Interviewer: The target is flavodoxin, and the site mixes aromatic side chains with small polar residues and glycine-rich backbone. How does an 82-residue minibinder satisfy both kinds of surface?

Target: MKPLIVYYTWSGNTRKIAKLIQELTGGDIIELVPEKPYPSSYRETVEQAKKEIRENYKPPLKTKIESLEGYDLIFLGTPNWWGTVAPPVATFLSQYDLSGKKIAPFISHGGGGKQRIVEDIKRMCPGSKVLMELVVYYDGGKDLKRLVSDWVRKVLESNW

Starting binder: MSEEEFERKVERFLERAEEVVRKLELTEGEREALRAKLRELAEESVEMGDDGALGVFRKIAERYRRGEISFEELLRRVEDAS

Here is the predicted structure of the unmutated complex.
């Protein structure tokens, strides 16, 4: 059964990981796109993200997924924003029922690592089994392909 | 996060940023000024934990390398991004 790959990115780094997962698994790939894009300015985005996370705001998404039926495994991608998932990812997790599914998180970060991301995903998806996460510093550099390949193999082994 | 851990993460950012700085034709004074602004950006990026700051710098640096902006504008744009 094909996995579903769902991700959000501002920088594009999380997209790079998602594309590699798609190449390795043949999965369906979906980018979460908020109805109102974040600012192009980094500083403005940082401040808006801080406020949204503090207020537990879940921005509306342009992205609509017709059905999650037929997917047992979801690769879920997020940057680290203030220690947790980006708000568009929180919106996805709140709007779709992931009960009975396996979630493999992949995280891009600039120094925070995973912090509370995996814990927050588990809390928001109590009926799901959260598998081993991937944590990638920025674009992963020259090792990205190897890191993603090794991780996907482990995820698929633990899933099947 | 400990001060040692914070500093190590800032240095990691600065090492990645230095790969870009080396490609720019800068005087030593210009290089020192740019590194100071990059440290400010690195500290903010490490605190947020996000993956966006280095990419912003790379885009600004490429515009400078192409002659589209001056060194003063390079500094200003790096500062504003932090």
């Amino acid at each position: 059964m094909k996995p579903l790959i769902v991700y959000y990115t501002w920088s594009g780094n999380t997209r790079k990981i998602a594309k590699l997962i798609q190449e390795l698994t043949g999965g369906d790939i979906i980018e979460l796109v908020p109805e109102k894009p974040y600012p192009s300015s980094y500083r403005e985005t940082v401040e808006q993200a801080k406020k949204e996370i503090r207020e537990n705001y879940k921005p509306p998404l342009k992205t609509k997924i017709e059905s999650l039926e037929g997917y047992d495994l979801i690769f879920l991608g997020t940057p680290n924003w203030w220690g947790t998932v980006a708000p568009p990812v929180a919106t996805f997790l709140s709007q779709y029922d992931l009960s009975g599914k396996k979630i493999a998180p992949f995280i891009s970060h600039g120094g925070g690592g995973k912090q509370r991301i995996v814990e927050d995903i588990k809390r928001m998806c109590p009926g799901s089994k959260v598998l081993m996460e991937l944590v990638v510093y920025y674009d992963g550099g020259k090792d990205l392909k190897r890191l993603v390949s090794d991780w996907v193999r482990k995820v698929l082994e633990s899933n099947w | 996060m400990s001060e040692e851990e914070f500093e190590r993460k800032v240095e990691r950012f600065l090492e990645r940023a230095e790969e870009v700085v080396r490609k720019l034709e800068l005087t030593e004074g210009e290089r020192e000024a740019l590194r100071a602004k990059l440290r400010e950006l690195a500290e903010e990026s490490v605190e947020m934990g996000d993956d966006g700051a280095l990419g912003v710098f790379r885009k600004i640096a490429e515009r400078y390398r192409r002659g589209e902006i001056s060194f003063e504008e390079l500094l200003r744009r790096v500062e504003d991004a932090s």

Designer: It has to pair nonpolar packing with well-placed hydrogen bonds. All structures and binding outcomes here are computed predictions, not laboratory measurements. Each mutant is compared with the baseline, the best binder so far.

Interviewer: Is K9D, in the binder's first helix, predicted to strengthen or weaken binding?

Designer: To strengthen it greatly, so it becomes the baseline. Lysine hydrogen-bonds to the backbone of target G111. Aspartate still rests against G111 but bonds to G112 instead, and binder D50 gains contact with target W81. An acid may suit this glycine loop's backbone amides better.

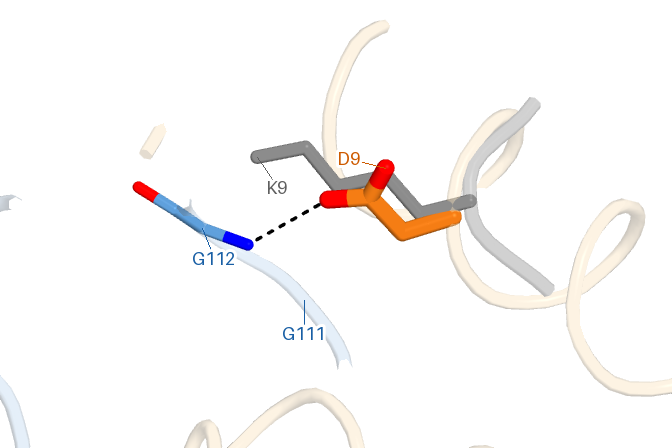
K9D beside target G111 and G112, with the old side chain gray, the new one orange and the target blue. Each close-up shows one of several predicted models, with close polar atoms joined by dashes; only those that persist from model to model count as bonds in the text.

Interviewer: Should L41S/D50F/D80E go into affinity maturation?

Designer: No; it seems to undermine predicted binding. Serine loses leucine's packing on target Y42, while E80 bonds to target R43. F50, in the binder's central loop, reaches more nonpolar surface but loses hydrogen bonds to target N80 and W81. No edit can be blamed individually.

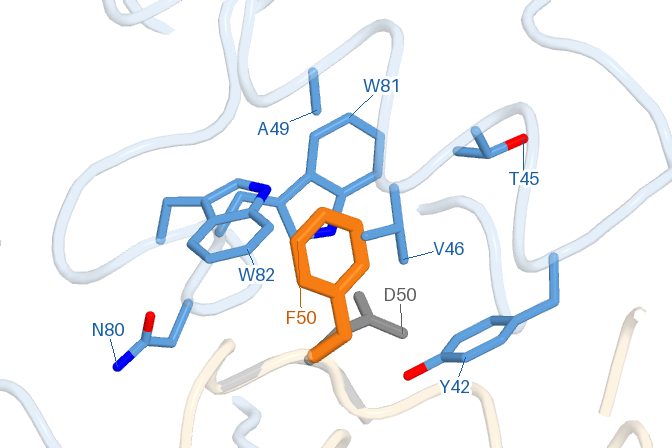
D50F among target Y42, V46, N80, W81 and W82.

Interviewer: Which better describes R12S, a stronger binder than the baseline or a weaker one?

Designer: A much weaker one, as modelled. This first-helix arginine lies against target Y137. Serine keeps that contact and adds a hydrogen bond, but binder D9 loses the glycine loop. Arginine's long, positive side chain may suit the aromatic ring better.

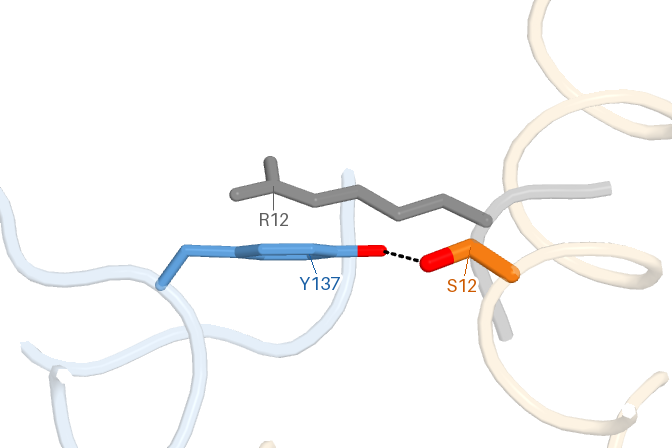
R12S next to target Y137.

Interviewer: Would D50L/D51Q/D80Q make it bind any differently?

Designer: Yes, far more weakly by prediction, with no reliable placement on the target. In the baseline, binder D50 bonds to target W81, and neighbouring D51 to target S11, N13 and S108. Losing those acids may matter, but the edits aren't separable.

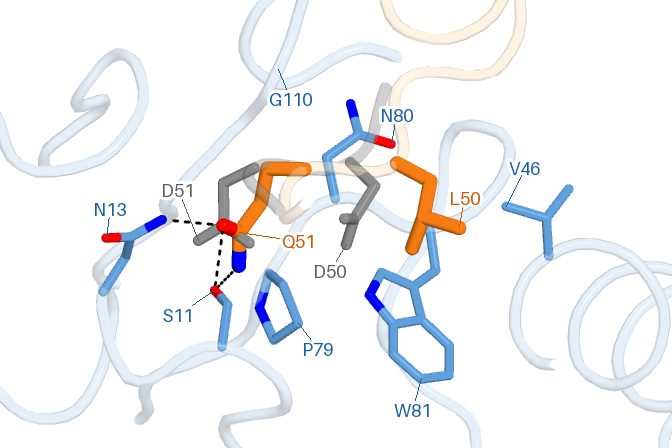
D50L and D51Q near target S11, N13, N80 and W81.

Interviewer: Is binding diminished with D51E?

Designer: Yes, predicted binding drops. Glutamate keeps the charge and still bonds to target S11, N13 and S108, so the contacts don't explain it. Perhaps the extra methylene fits this polar pocket less comfortably.

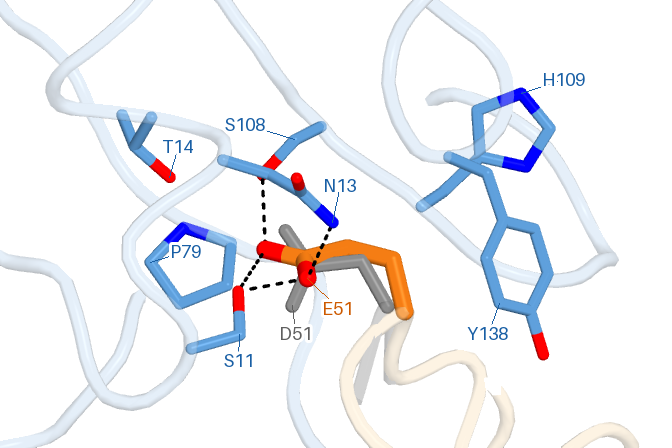
D51E among target S11, N13, S108 and H109.

Interviewer: Should I expect M48I to leave binding intact or change it?

Designer: Expect a large change for the worse. Methionine, ending the second helix, nestles against target V46, W81 and W82. Isoleucine retains V46 and W82 but loses W81. A flexible, unbranched chain probably reaches further among the tryptophans.

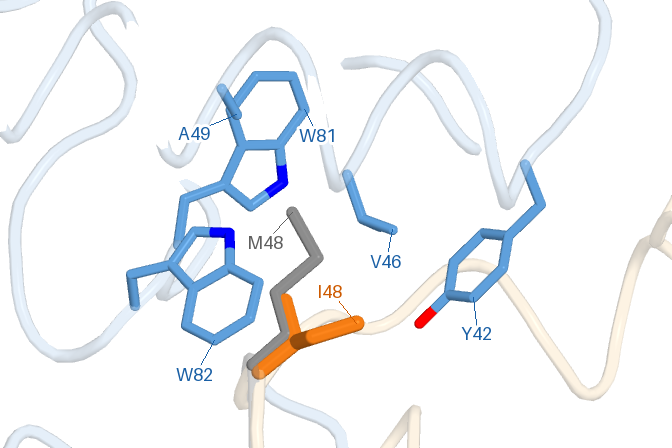
M48I against target V46, W81 and W82.

Interviewer: Does the prediction have S45R strengthening or weakening binding?

Designer: Weakening it sharply. This second-helix serine hydrogen-bonds to target Y138 in the baseline, and the mutant finds no dependable binding arrangement. Arginine may simply be too large there.

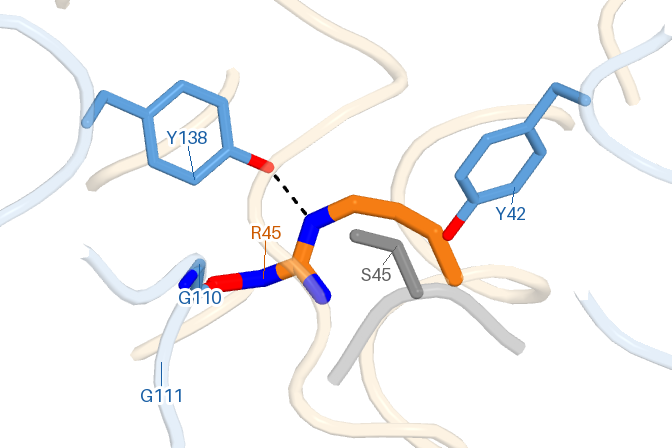
S45R near target Y42, G110, G111 and Y138.

Interviewer: Is M48I/G49N/E79Y worth taking forward?

Designer: No; predicted binding falls steeply, and the complex is uncertain. In the baseline, binder G49 pairs backbones with target G110, and binder E79 bonds to target R43. M48I is already costly alone, so this says little about the other edits.

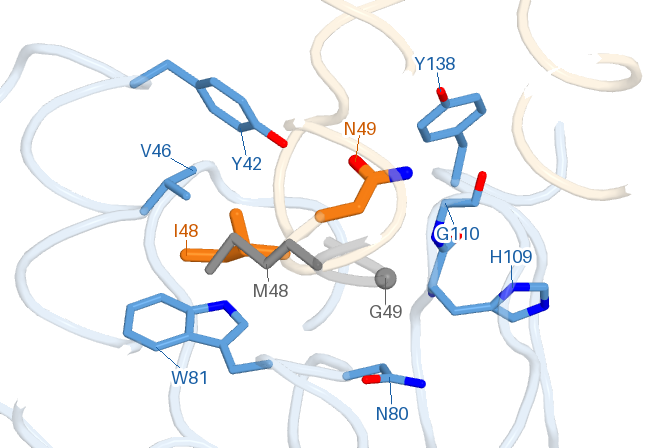
M48I and G49N near target V46, W81 and G110.

Interviewer: Is D51K a stronger binder or a weaker one?

Designer: Far weaker in the model, which cannot place it convincingly. Aspartate can accept hydrogen bonds from target S11, N13 and S108, whereas lysine is a longer, positive donor. Together with D51E, this suggests the pocket prefers a short acid.

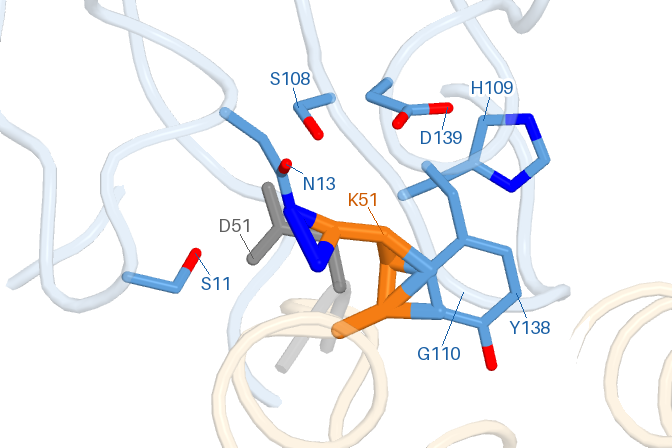
D51K beside target S11, N13 and S108.

Interviewer: Would R12E bind differently from the baseline?

Designer: Yes, it is predicted to bind much more weakly. Glutamate still touches target Y137, so contacts alone don't explain the loss. Both replacements here remove a positive charge, which would fit a cation–π attraction between arginine and the ring.

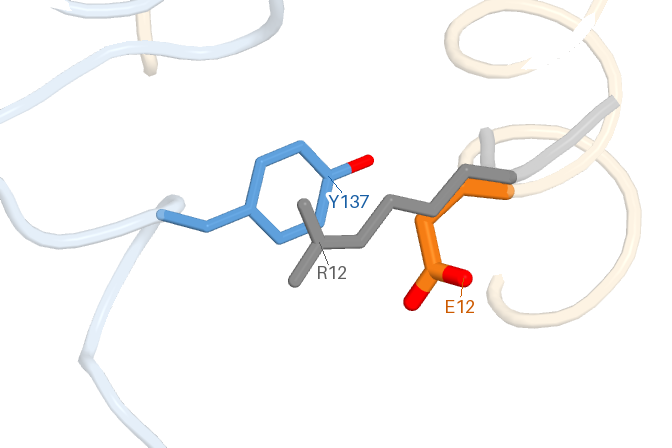
R12E next to target Y137.

Interviewer: Does A81G diminish binding?

Designer: No; predicted binding is enhanced, and this becomes the baseline, keeping K9D. In the binder's tail, glycine gives up alanine's packing on target Y42 but preserves their backbone hydrogen bond. Extra flexibility might help the tail settle, though no new contact accounts for the gain.

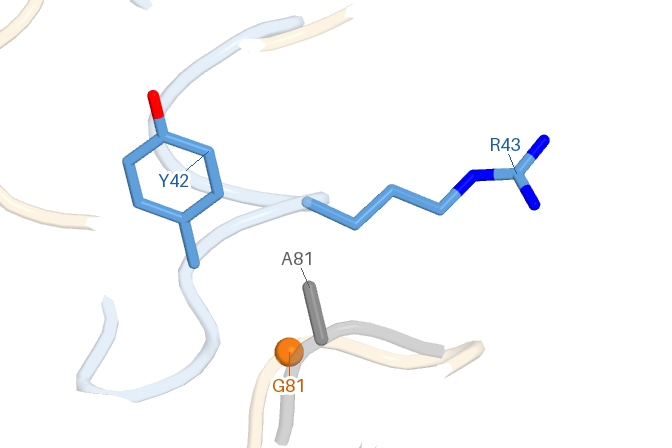
A81G beside target Y42 and R43.

Interviewer: Should E44R/D51F/L54F leave binding intact or change it?

Designer: The prediction is a large change for the worse, and the binder docks differently. F51 leaves the polar pocket for the patch around target Y42, W81 and W82. Position 44 moves from target V46 to Y137 and Y138, while position 54, in the third helix, loses Y138. Aromatic packing apparently doesn't replace the original arrangement, though no edit is isolated.

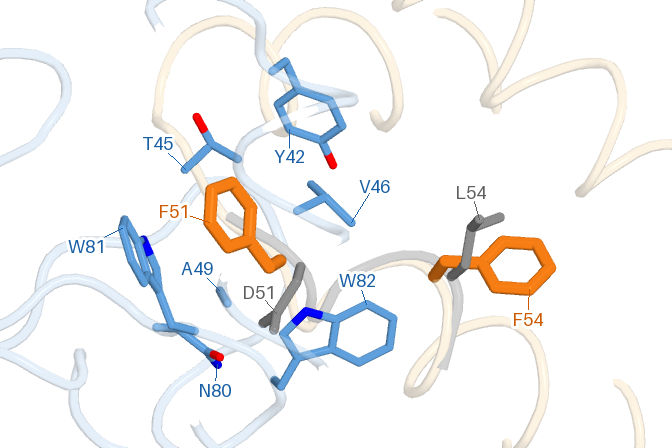
D51F and L54F, with the old binder overlaid on the new pose, near target Y42, W81 and W82.

Interviewer: Is the binder edit V46I predicted to strengthen or weaken binding?

Designer: To weaken it. Both side chains only graze target G110 and G111 from the second helix. However, binder D9 loses its bond to target G112, and binder L54 its bond to target Y138. The added bulk may nudge the binder out of position.

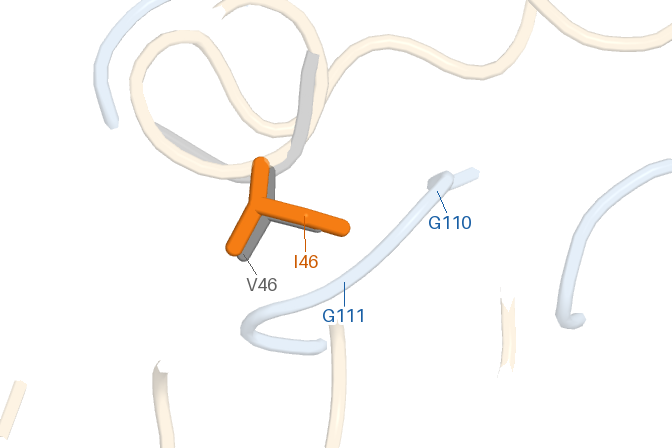
V46I beside target G110 and G111.

Interviewer: Should F13L go into the maturation round?

Designer: No; it seems to undermine predicted binding badly. The first-helix phenylalanine hardly meets target Y137 and Y138, and leucine actually gains packing on Y138. Yet binder D9 loses its bond to target G112, so the ring may help position the helix.

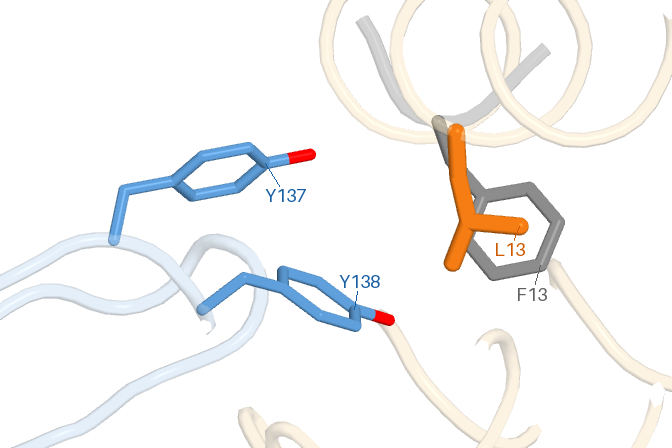
F13L near target Y137 and Y138.

Interviewer: Is D80N stronger or weaker?

Designer: Neither; it is predicted to bind about equally, and the baseline stays. In the fourth helix, both residues make backbone-mediated bonds with target S41 and R43, which probably explains why the charge matters little.

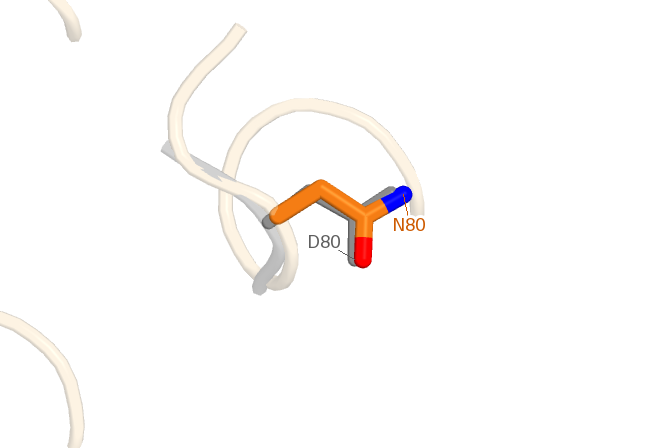
D80N, with no target residue close enough to be drawn.

Interviewer: Would D9E/R16E/E44L change how it binds?

Designer: Yes, it is predicted to bind more strongly and becomes the baseline. E9 stays against target G111 without the G112 bond, and position 16 lets go of target Y137. L44 removes an acid near target E47 and packs on target Y42, R43 and V46. Less repulsion and more packing could explain the gain, but the credit can't be divided.

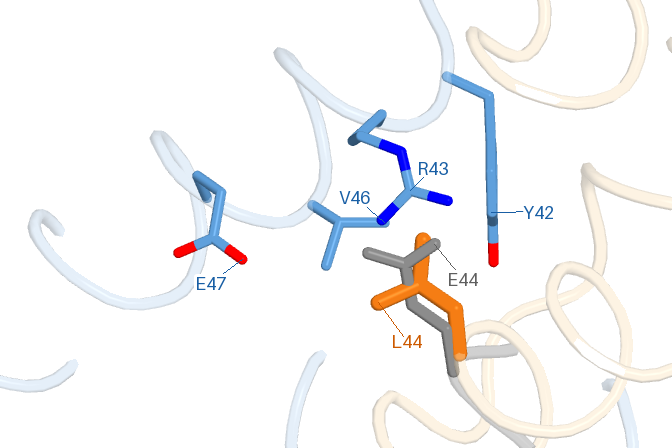
E44L beside target Y42, R43, V46 and E47.

Interviewer: Which design is best overall?

Designer: That one, carrying K9E/R16E/E44L/A81G relative to the start. Its predicted binding is far better, and its interface is modelled with confidence.

Final binder: MSEEEFEREVERFLEEAEEVVRKLELTEGEREALRAKLRELAELSVEMGDDGALGVFRKIAERYRRGEISFEELLRRVEDGS

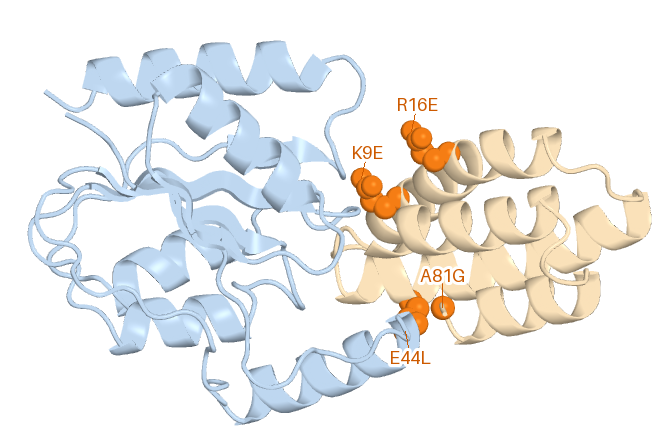
The final complex, with the target pale blue, the binder pale orange and side chains that differ from the start as orange spheres.

Interviewer: So what does this target want from a binder?

Designer: The predictions favor a short acid, D51, in the pocket of target S11, N13 and S108, and flexible M48 against target V46, W81 and W82. Between them, binder G49 and D50 pair backbones with the target, though neither is edited alone. The first helix does best with R12 on target Y137, aromatic F13, and an acid at position 9 beside the glycine loop. Glycine suits binder position 81, position 80 tolerates asparagine, and leucine at 44 is promising but unproven by itself.

The predictions argue against lengthening or reversing the charge of binder D51, putting isoleucine at 48, replacing R12 with serine or glutamate, and enlarging binder S45 or V46. Added contacts alone are a poor guide, since several mutants gain some and still lose predicted binding.